Researcher: The target is a bacterial DUF3293 domain-containing protein, possibly a single domain of it.

Target sequence: MFSNSNIPDEVSRAYRETHYLVYGDRPMTLQVGQRNPTLSDLHKASQVSSSAFITACNPFSQNLGDESNAARMQALRRELDERNFSVIEGSGKHPSNGWPAEASFLVLGITLDEAKALGEEHEQNAIIFCEVDAVPQLILLR

Starting minibinder, 87 residues: MENITYKEAKELYKKFQNGELSREEFKEIFVSYEDGAFQLQALRVKLDEKAFDSEDEEDEEDYEEQAEEVHEILREVNEEKKRLAAQ

What is the site like?

Modeller: It spans a target helix (D66 to R78), strands carrying E89 to K93 and A103 to F105, and loops bearing Y23, P95 and A101. The binder meets it mainly through its third helix. All structures and binding effects here are computational predictions, not laboratory measurements.

Researcher: Binder E49, in that helix, forms a salt bridge with target K93 and a hydrogen bond to the A101 backbone. What does E49S do?

Modeller: Predicted binding is reduced, and no reliable pose emerges. Short, neutral serine probably cannot maintain both links.

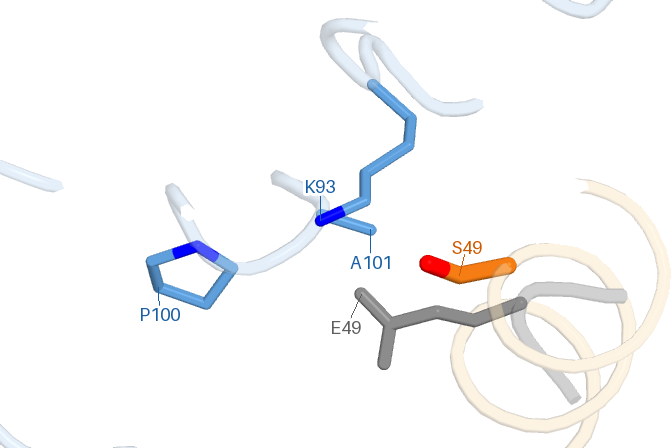
E49S near target K93, P100 and A101, with the old side chain gray, the new orange and target residues blue. Only one of the repeated predictions is pictured each time, with dashes for its possible hydrogen bonds; the text counts only contacts that most of the models share.

Researcher: And Q41F, in the same helix? The glutamine touches target E89 and A103 and hydrogen-bonds to the G90 and S104 backbones.

Modeller: This variant outperforms the start in silico and becomes the incumbent, the design that subsequent mutations build on. The ring contacts target Y23, E89, G90, A103 and F105. Its burial apparently outweighs losing the hydrogen bonds and the contacts of binder L74 and N78 with E89.

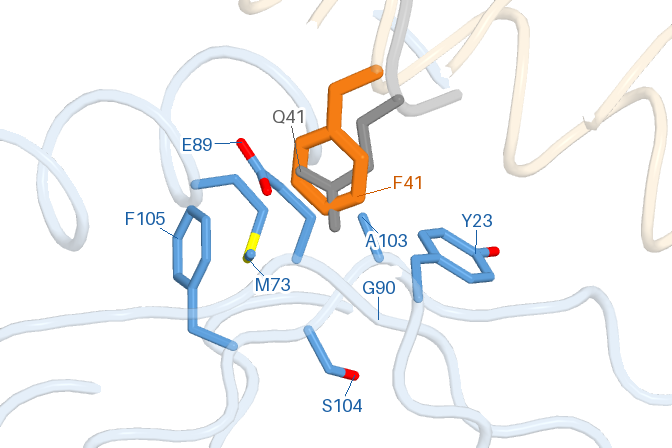
Q41F among target Y23, E89, G90, A103 and F105.

Researcher: Further along, binder D48 touches and hydrogen-bonds to target Y23. What about D48Y?

Modeller: Predicted affinity is far lower. The binder's placement becomes uncertain, perhaps because a bulky ring cannot fit beside Y23.

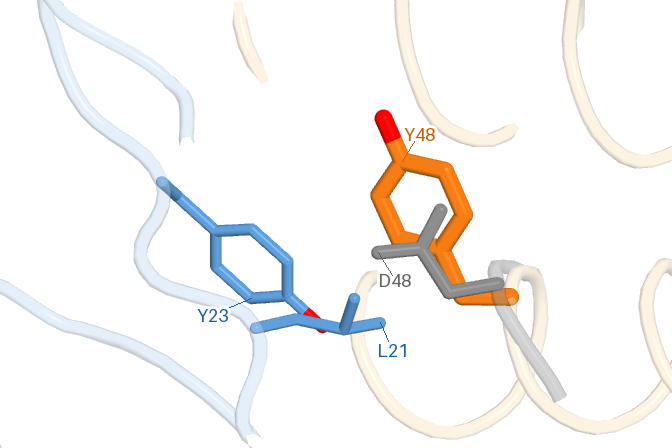
D48Y beside target L21 and Y23.

Researcher: What about E49K, where the incumbent's glutamate touches target A101 and bonds to its backbone?

Modeller: It is predicted to be very damaging, leaving no dependable pose. Positive charge near target K93 may be repelled.

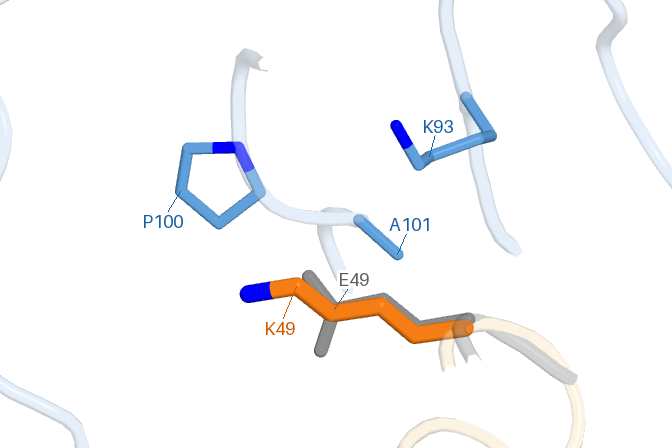
E49K overlaid on the earlier pose, near target K93, P100 and A101.

Researcher: Binder R44, also in the third helix, lies against target Y23. How does R44Y fare?

Modeller: It badly underperforms in silico, with no convincing complex. A rigid ring may not settle against Y23 as flexible arginine does.

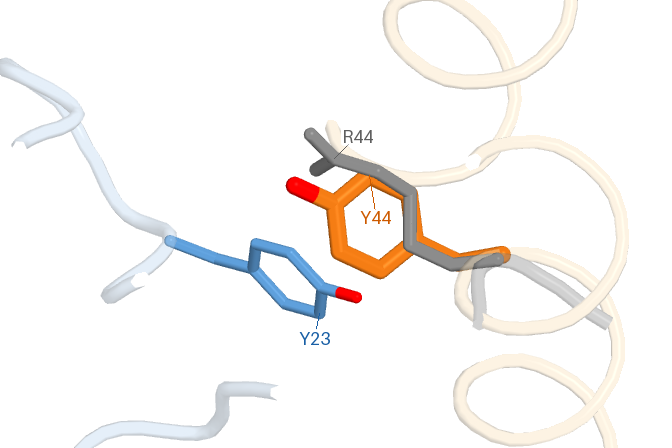
R44Y overlaid on the earlier pose, beside target Y23.

Researcher: Early in that helix, binder F38 meets target A70, M73 and Q74. What does F38Y do?

Modeller: Predicted binding is improved, making this the incumbent. Tyrosine keeps A70 and M73, while binder E49 regains its bridge to target K93. The hydroxyl has no evident partner, so local contacts leave the gain unexplained.

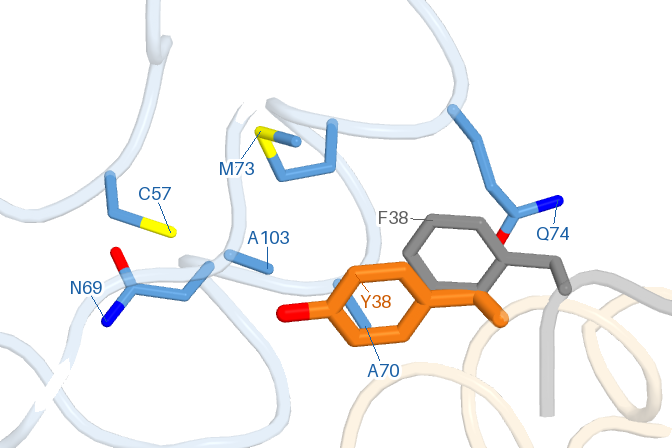
F38Y facing target A70, M73 and Q74.

Researcher: With binder E49 now engaging both target K93 and A101, what about E49R?

Modeller: Predicted binding is sharply reduced, and the pose is unresolved. As with lysine, charge repulsion is plausible.

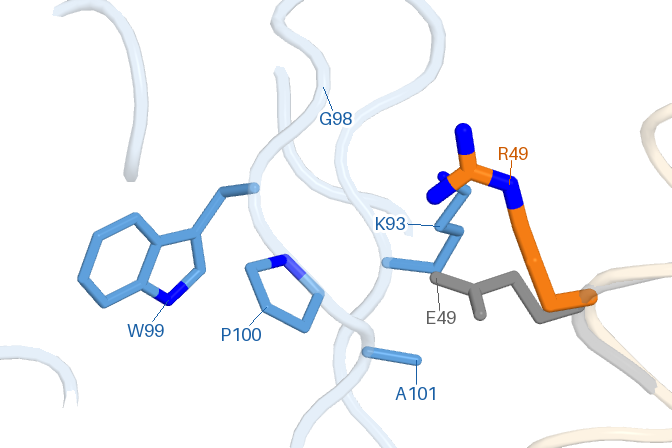
E49R overlaid on the earlier pose, near target K93, W99 and A101.

Researcher: In the binder's first helix, Y6 rests against target D66. What happens with Y6S?

Modeller: Predicted affinity is higher, and the mutation is kept. Serine touches and hydrogen-bonds to D66, while its backbone bonds to target E67. A small hydrogen-bond donor seems to suit this acidic patch.

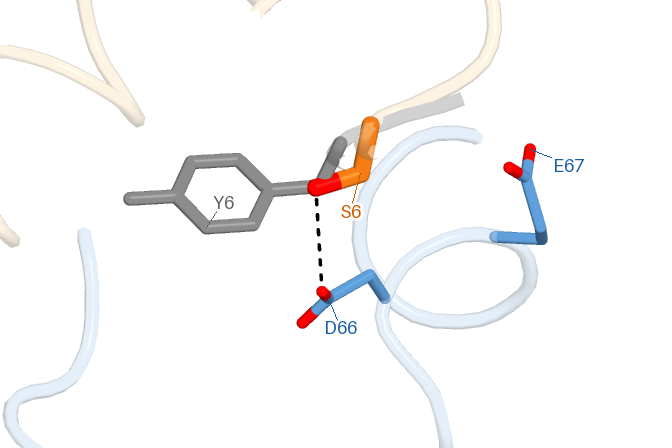
Y6S beside target D66 and E67.

Researcher: Back in the third helix, binder V45 sits among target Y23, S91, A101 and A103. And V45N?

Modeller: Predicted binding is greatly reduced, without a trustworthy pose. Burying a polar amide in this largely nonpolar pocket is probably costly.

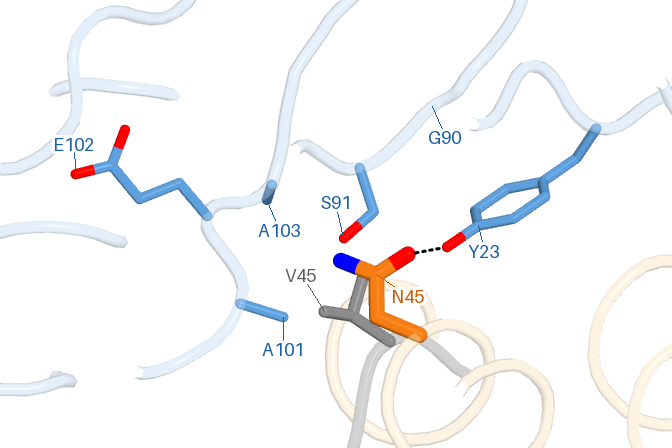
V45N among target Y23, S91, A101 and A103.

Researcher: What does E49S do in this incumbent, where the glutamate still holds target K93 and A101?

Modeller: Predicted binding is essentially unchanged, so E49 stays. Serine hydrogen-bonds to K93 but loses A101. The mutations gathered since the start may make the interface less dependent on glutamate.

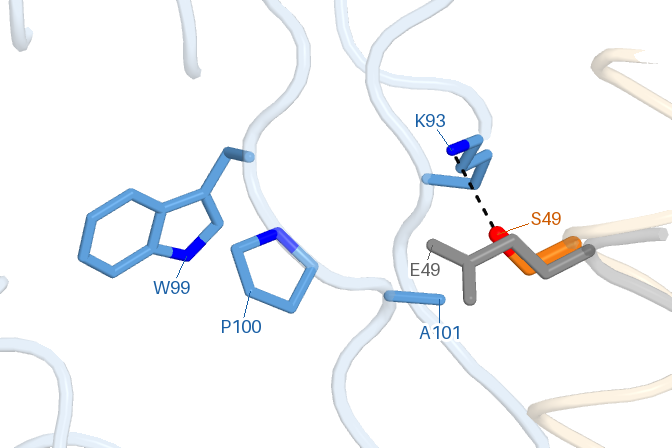
E49S near target K93, W99 and A101.

Researcher: And V45L, replacing the valine between target Y23, S91, A101 and A103?

Modeller: Predicted affinity is much lower, with no clear binding arrangement. Leucine is also nonpolar, so its size or shape is the likely problem.

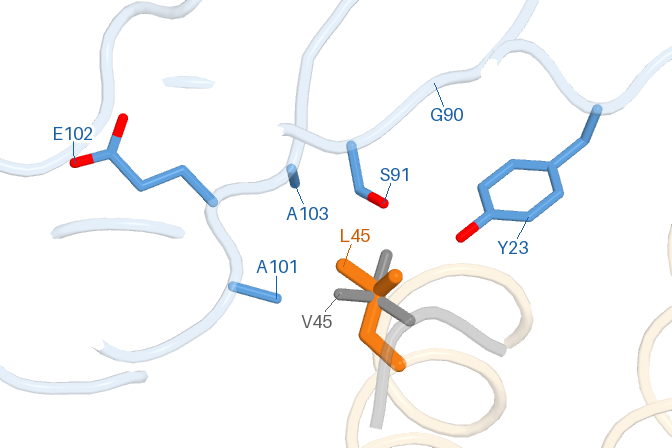
V45L among target Y23, S91, A101 and A103.

Researcher: How about V45W, in that same pocket?

Modeller: This is predicted to be severely damaging. No pose is dependable, consistent with a space too tight for tryptophan.

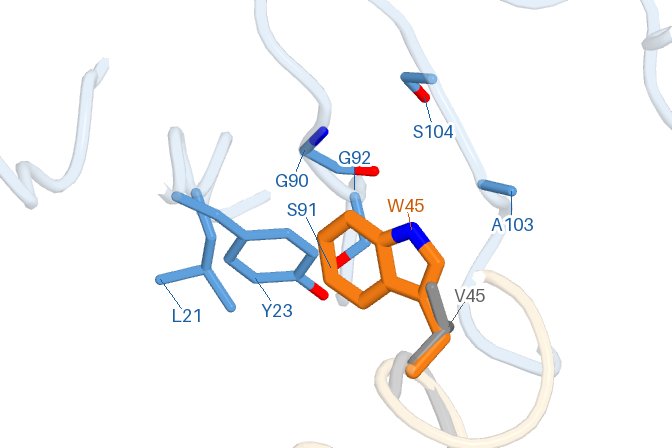
V45W overlaid on the earlier pose, near target Y23, S91 and A103.

Researcher: What about E49R in the present incumbent, again replacing the partner of target K93 and A101?

Modeller: The variant underperforms by a wide margin in silico. Arginine touches both and bonds to the target W99 backbone, but K93 loses its salt bridges to binder E49 and D53. That again suggests positive charge is unwelcome.

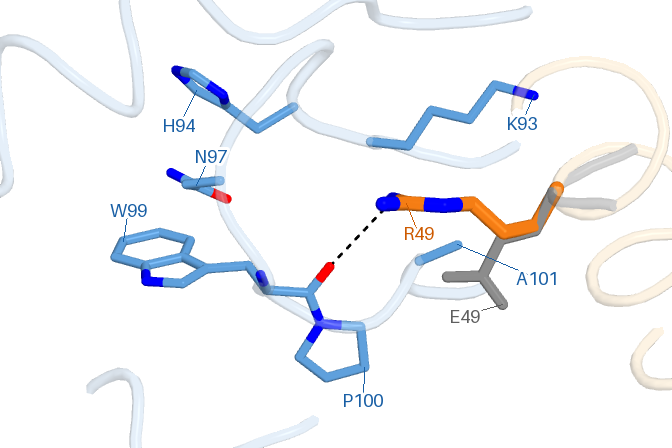
E49R near target K93, W99 and A101.

Researcher: Binder K10, in the first helix, only grazes target D66. What does K10H do?

Modeller: It is predicted to be tolerated, with no real gain, and the incumbent stands. Histidine makes no lasting target contact, and probably little was there to lose.

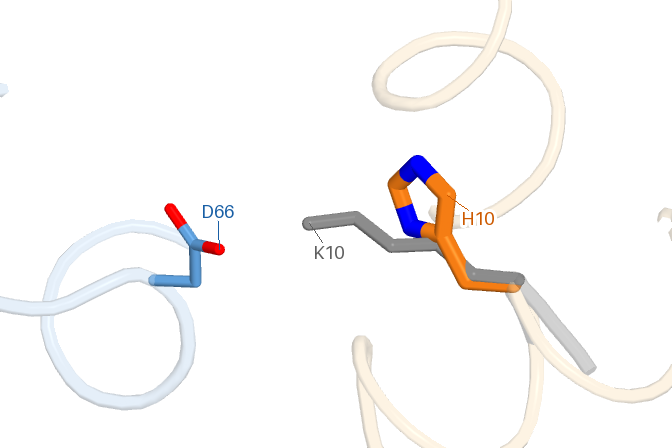
K10H near target D66.

Researcher: And N3H, in a binder loop where the asparagine just brushes target Q74?

Modeller: Predicted binding is about the same, so N3 remains. Histidine finds no stable partner, suggesting a peripheral position.

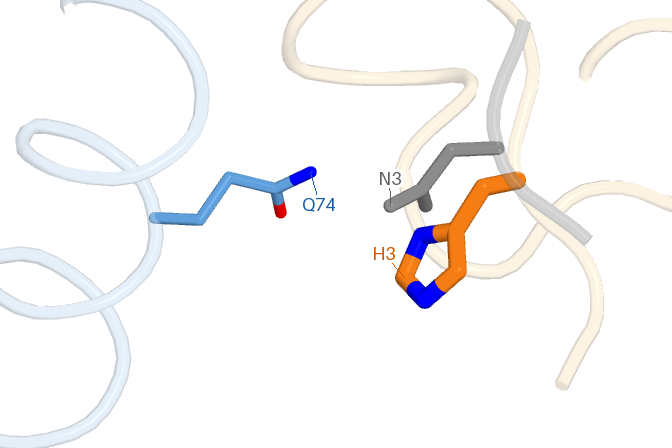
N3H near target Q74.

Researcher: Binder Y38 lies against target A70 and M73. How does Y38T fare?

Modeller: It is predicted to be advantageous and joins the incumbent. Threonine keeps both contacts and also touches and hydrogen-bonds to target Q74, while binder E34 gains a salt bridge with target R78. These polar links may more than repay the lost ring.

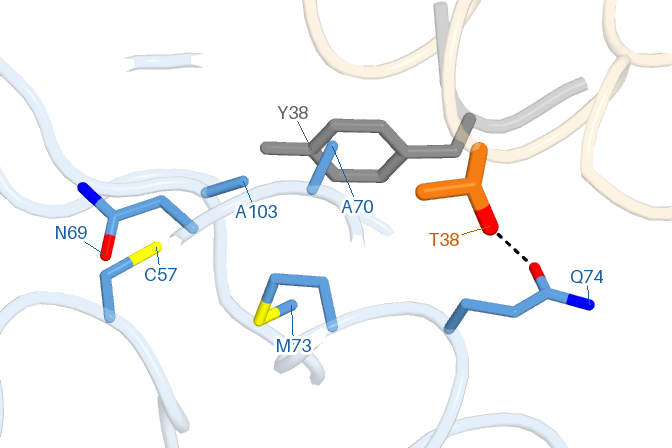
Y38T facing target A70, M73 and Q74.

Researcher: In the binder's fourth helix, H71 contacts target Y23. What about H71I?

Modeller: Predicted affinity is far lower. Isoleucine has no persistent target contact, binder D48 no longer rests against Y23, and binder L74 and N78 lose target E89. Histidine may therefore help seat both helices.

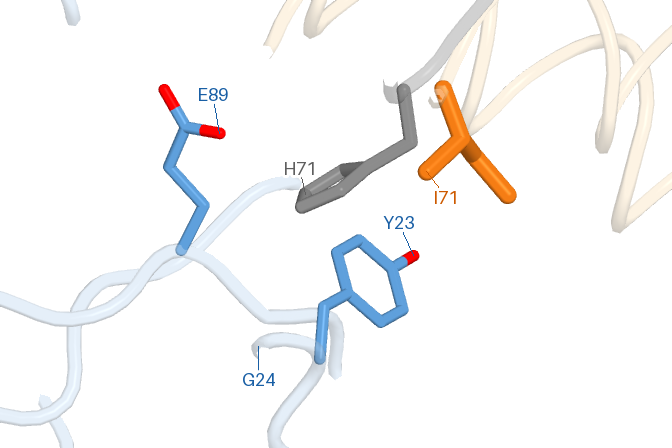
H71I near target Y23, G24 and E89.

Researcher: Binder F52, in the third helix, covers target K93 and P95. What does F52W do?

Modeller: Predicted binding is effectively unchanged, and F52 stays. Tryptophan meets the same residues, so its larger ring apparently adds little.

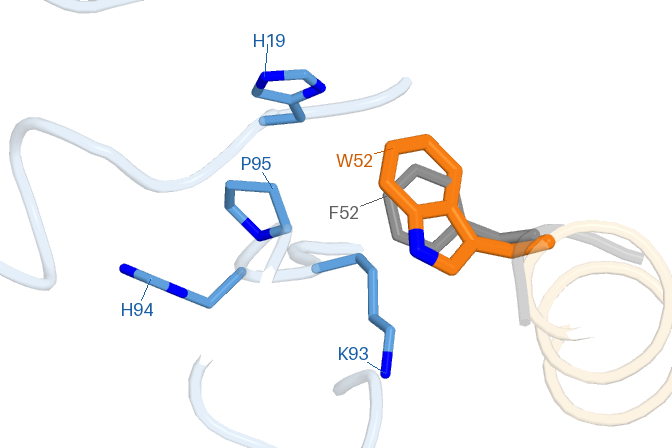
F52W beside target K93 and P95.

Researcher: Which design is best overall?

Modeller: The variant carrying Y6S, F38T and Q41F, which far outperforms the start in silico and has a confidently predicted interface.

Its sequence: MENITSKEAKELYKKFQNGELSREEFKEIFVSYEDGATQLFALRVKLDEKAFDSEDEEDEEDYEEQAEEVHEILREVNEEKKRLAAQ

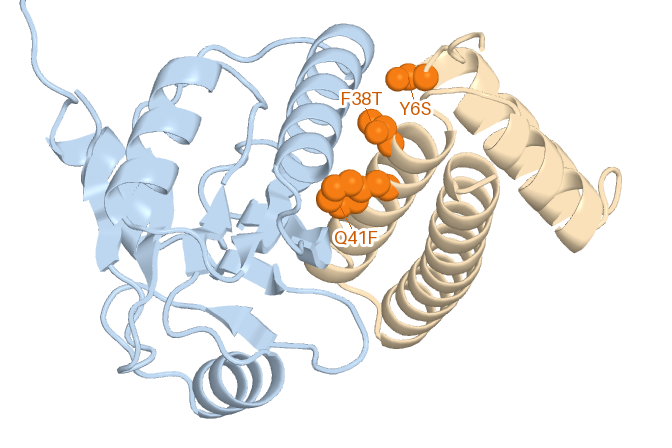
The whole final complex, with the target pale blue, the binder pale orange and the side chains changed from the start as orange spheres.

Researcher: What does this target want from a binder?

Modeller: The predictions favor a closely fitted nonpolar centre: phenylalanine at binder position 41 against the target strands, and valine at 45, where the polar and larger replacements all fare much worse. Around target Y23, they favor keeping binder R44, D48 and H71, and avoiding tyrosine at 44 or 48 and isoleucine at 71.

Near target K93, they favor glutamate at binder position 49 and strongly disfavor lysine or arginine, while serine is tolerated only in an already improved design. Either phenylalanine or tryptophan serves at 52. Along the target helix, they favor small hydroxyl-bearing side chains, with binder S6 meeting target D66 and binder T38 meeting target Q74. Histidine at binder position 3 or 10 offers no predicted benefit.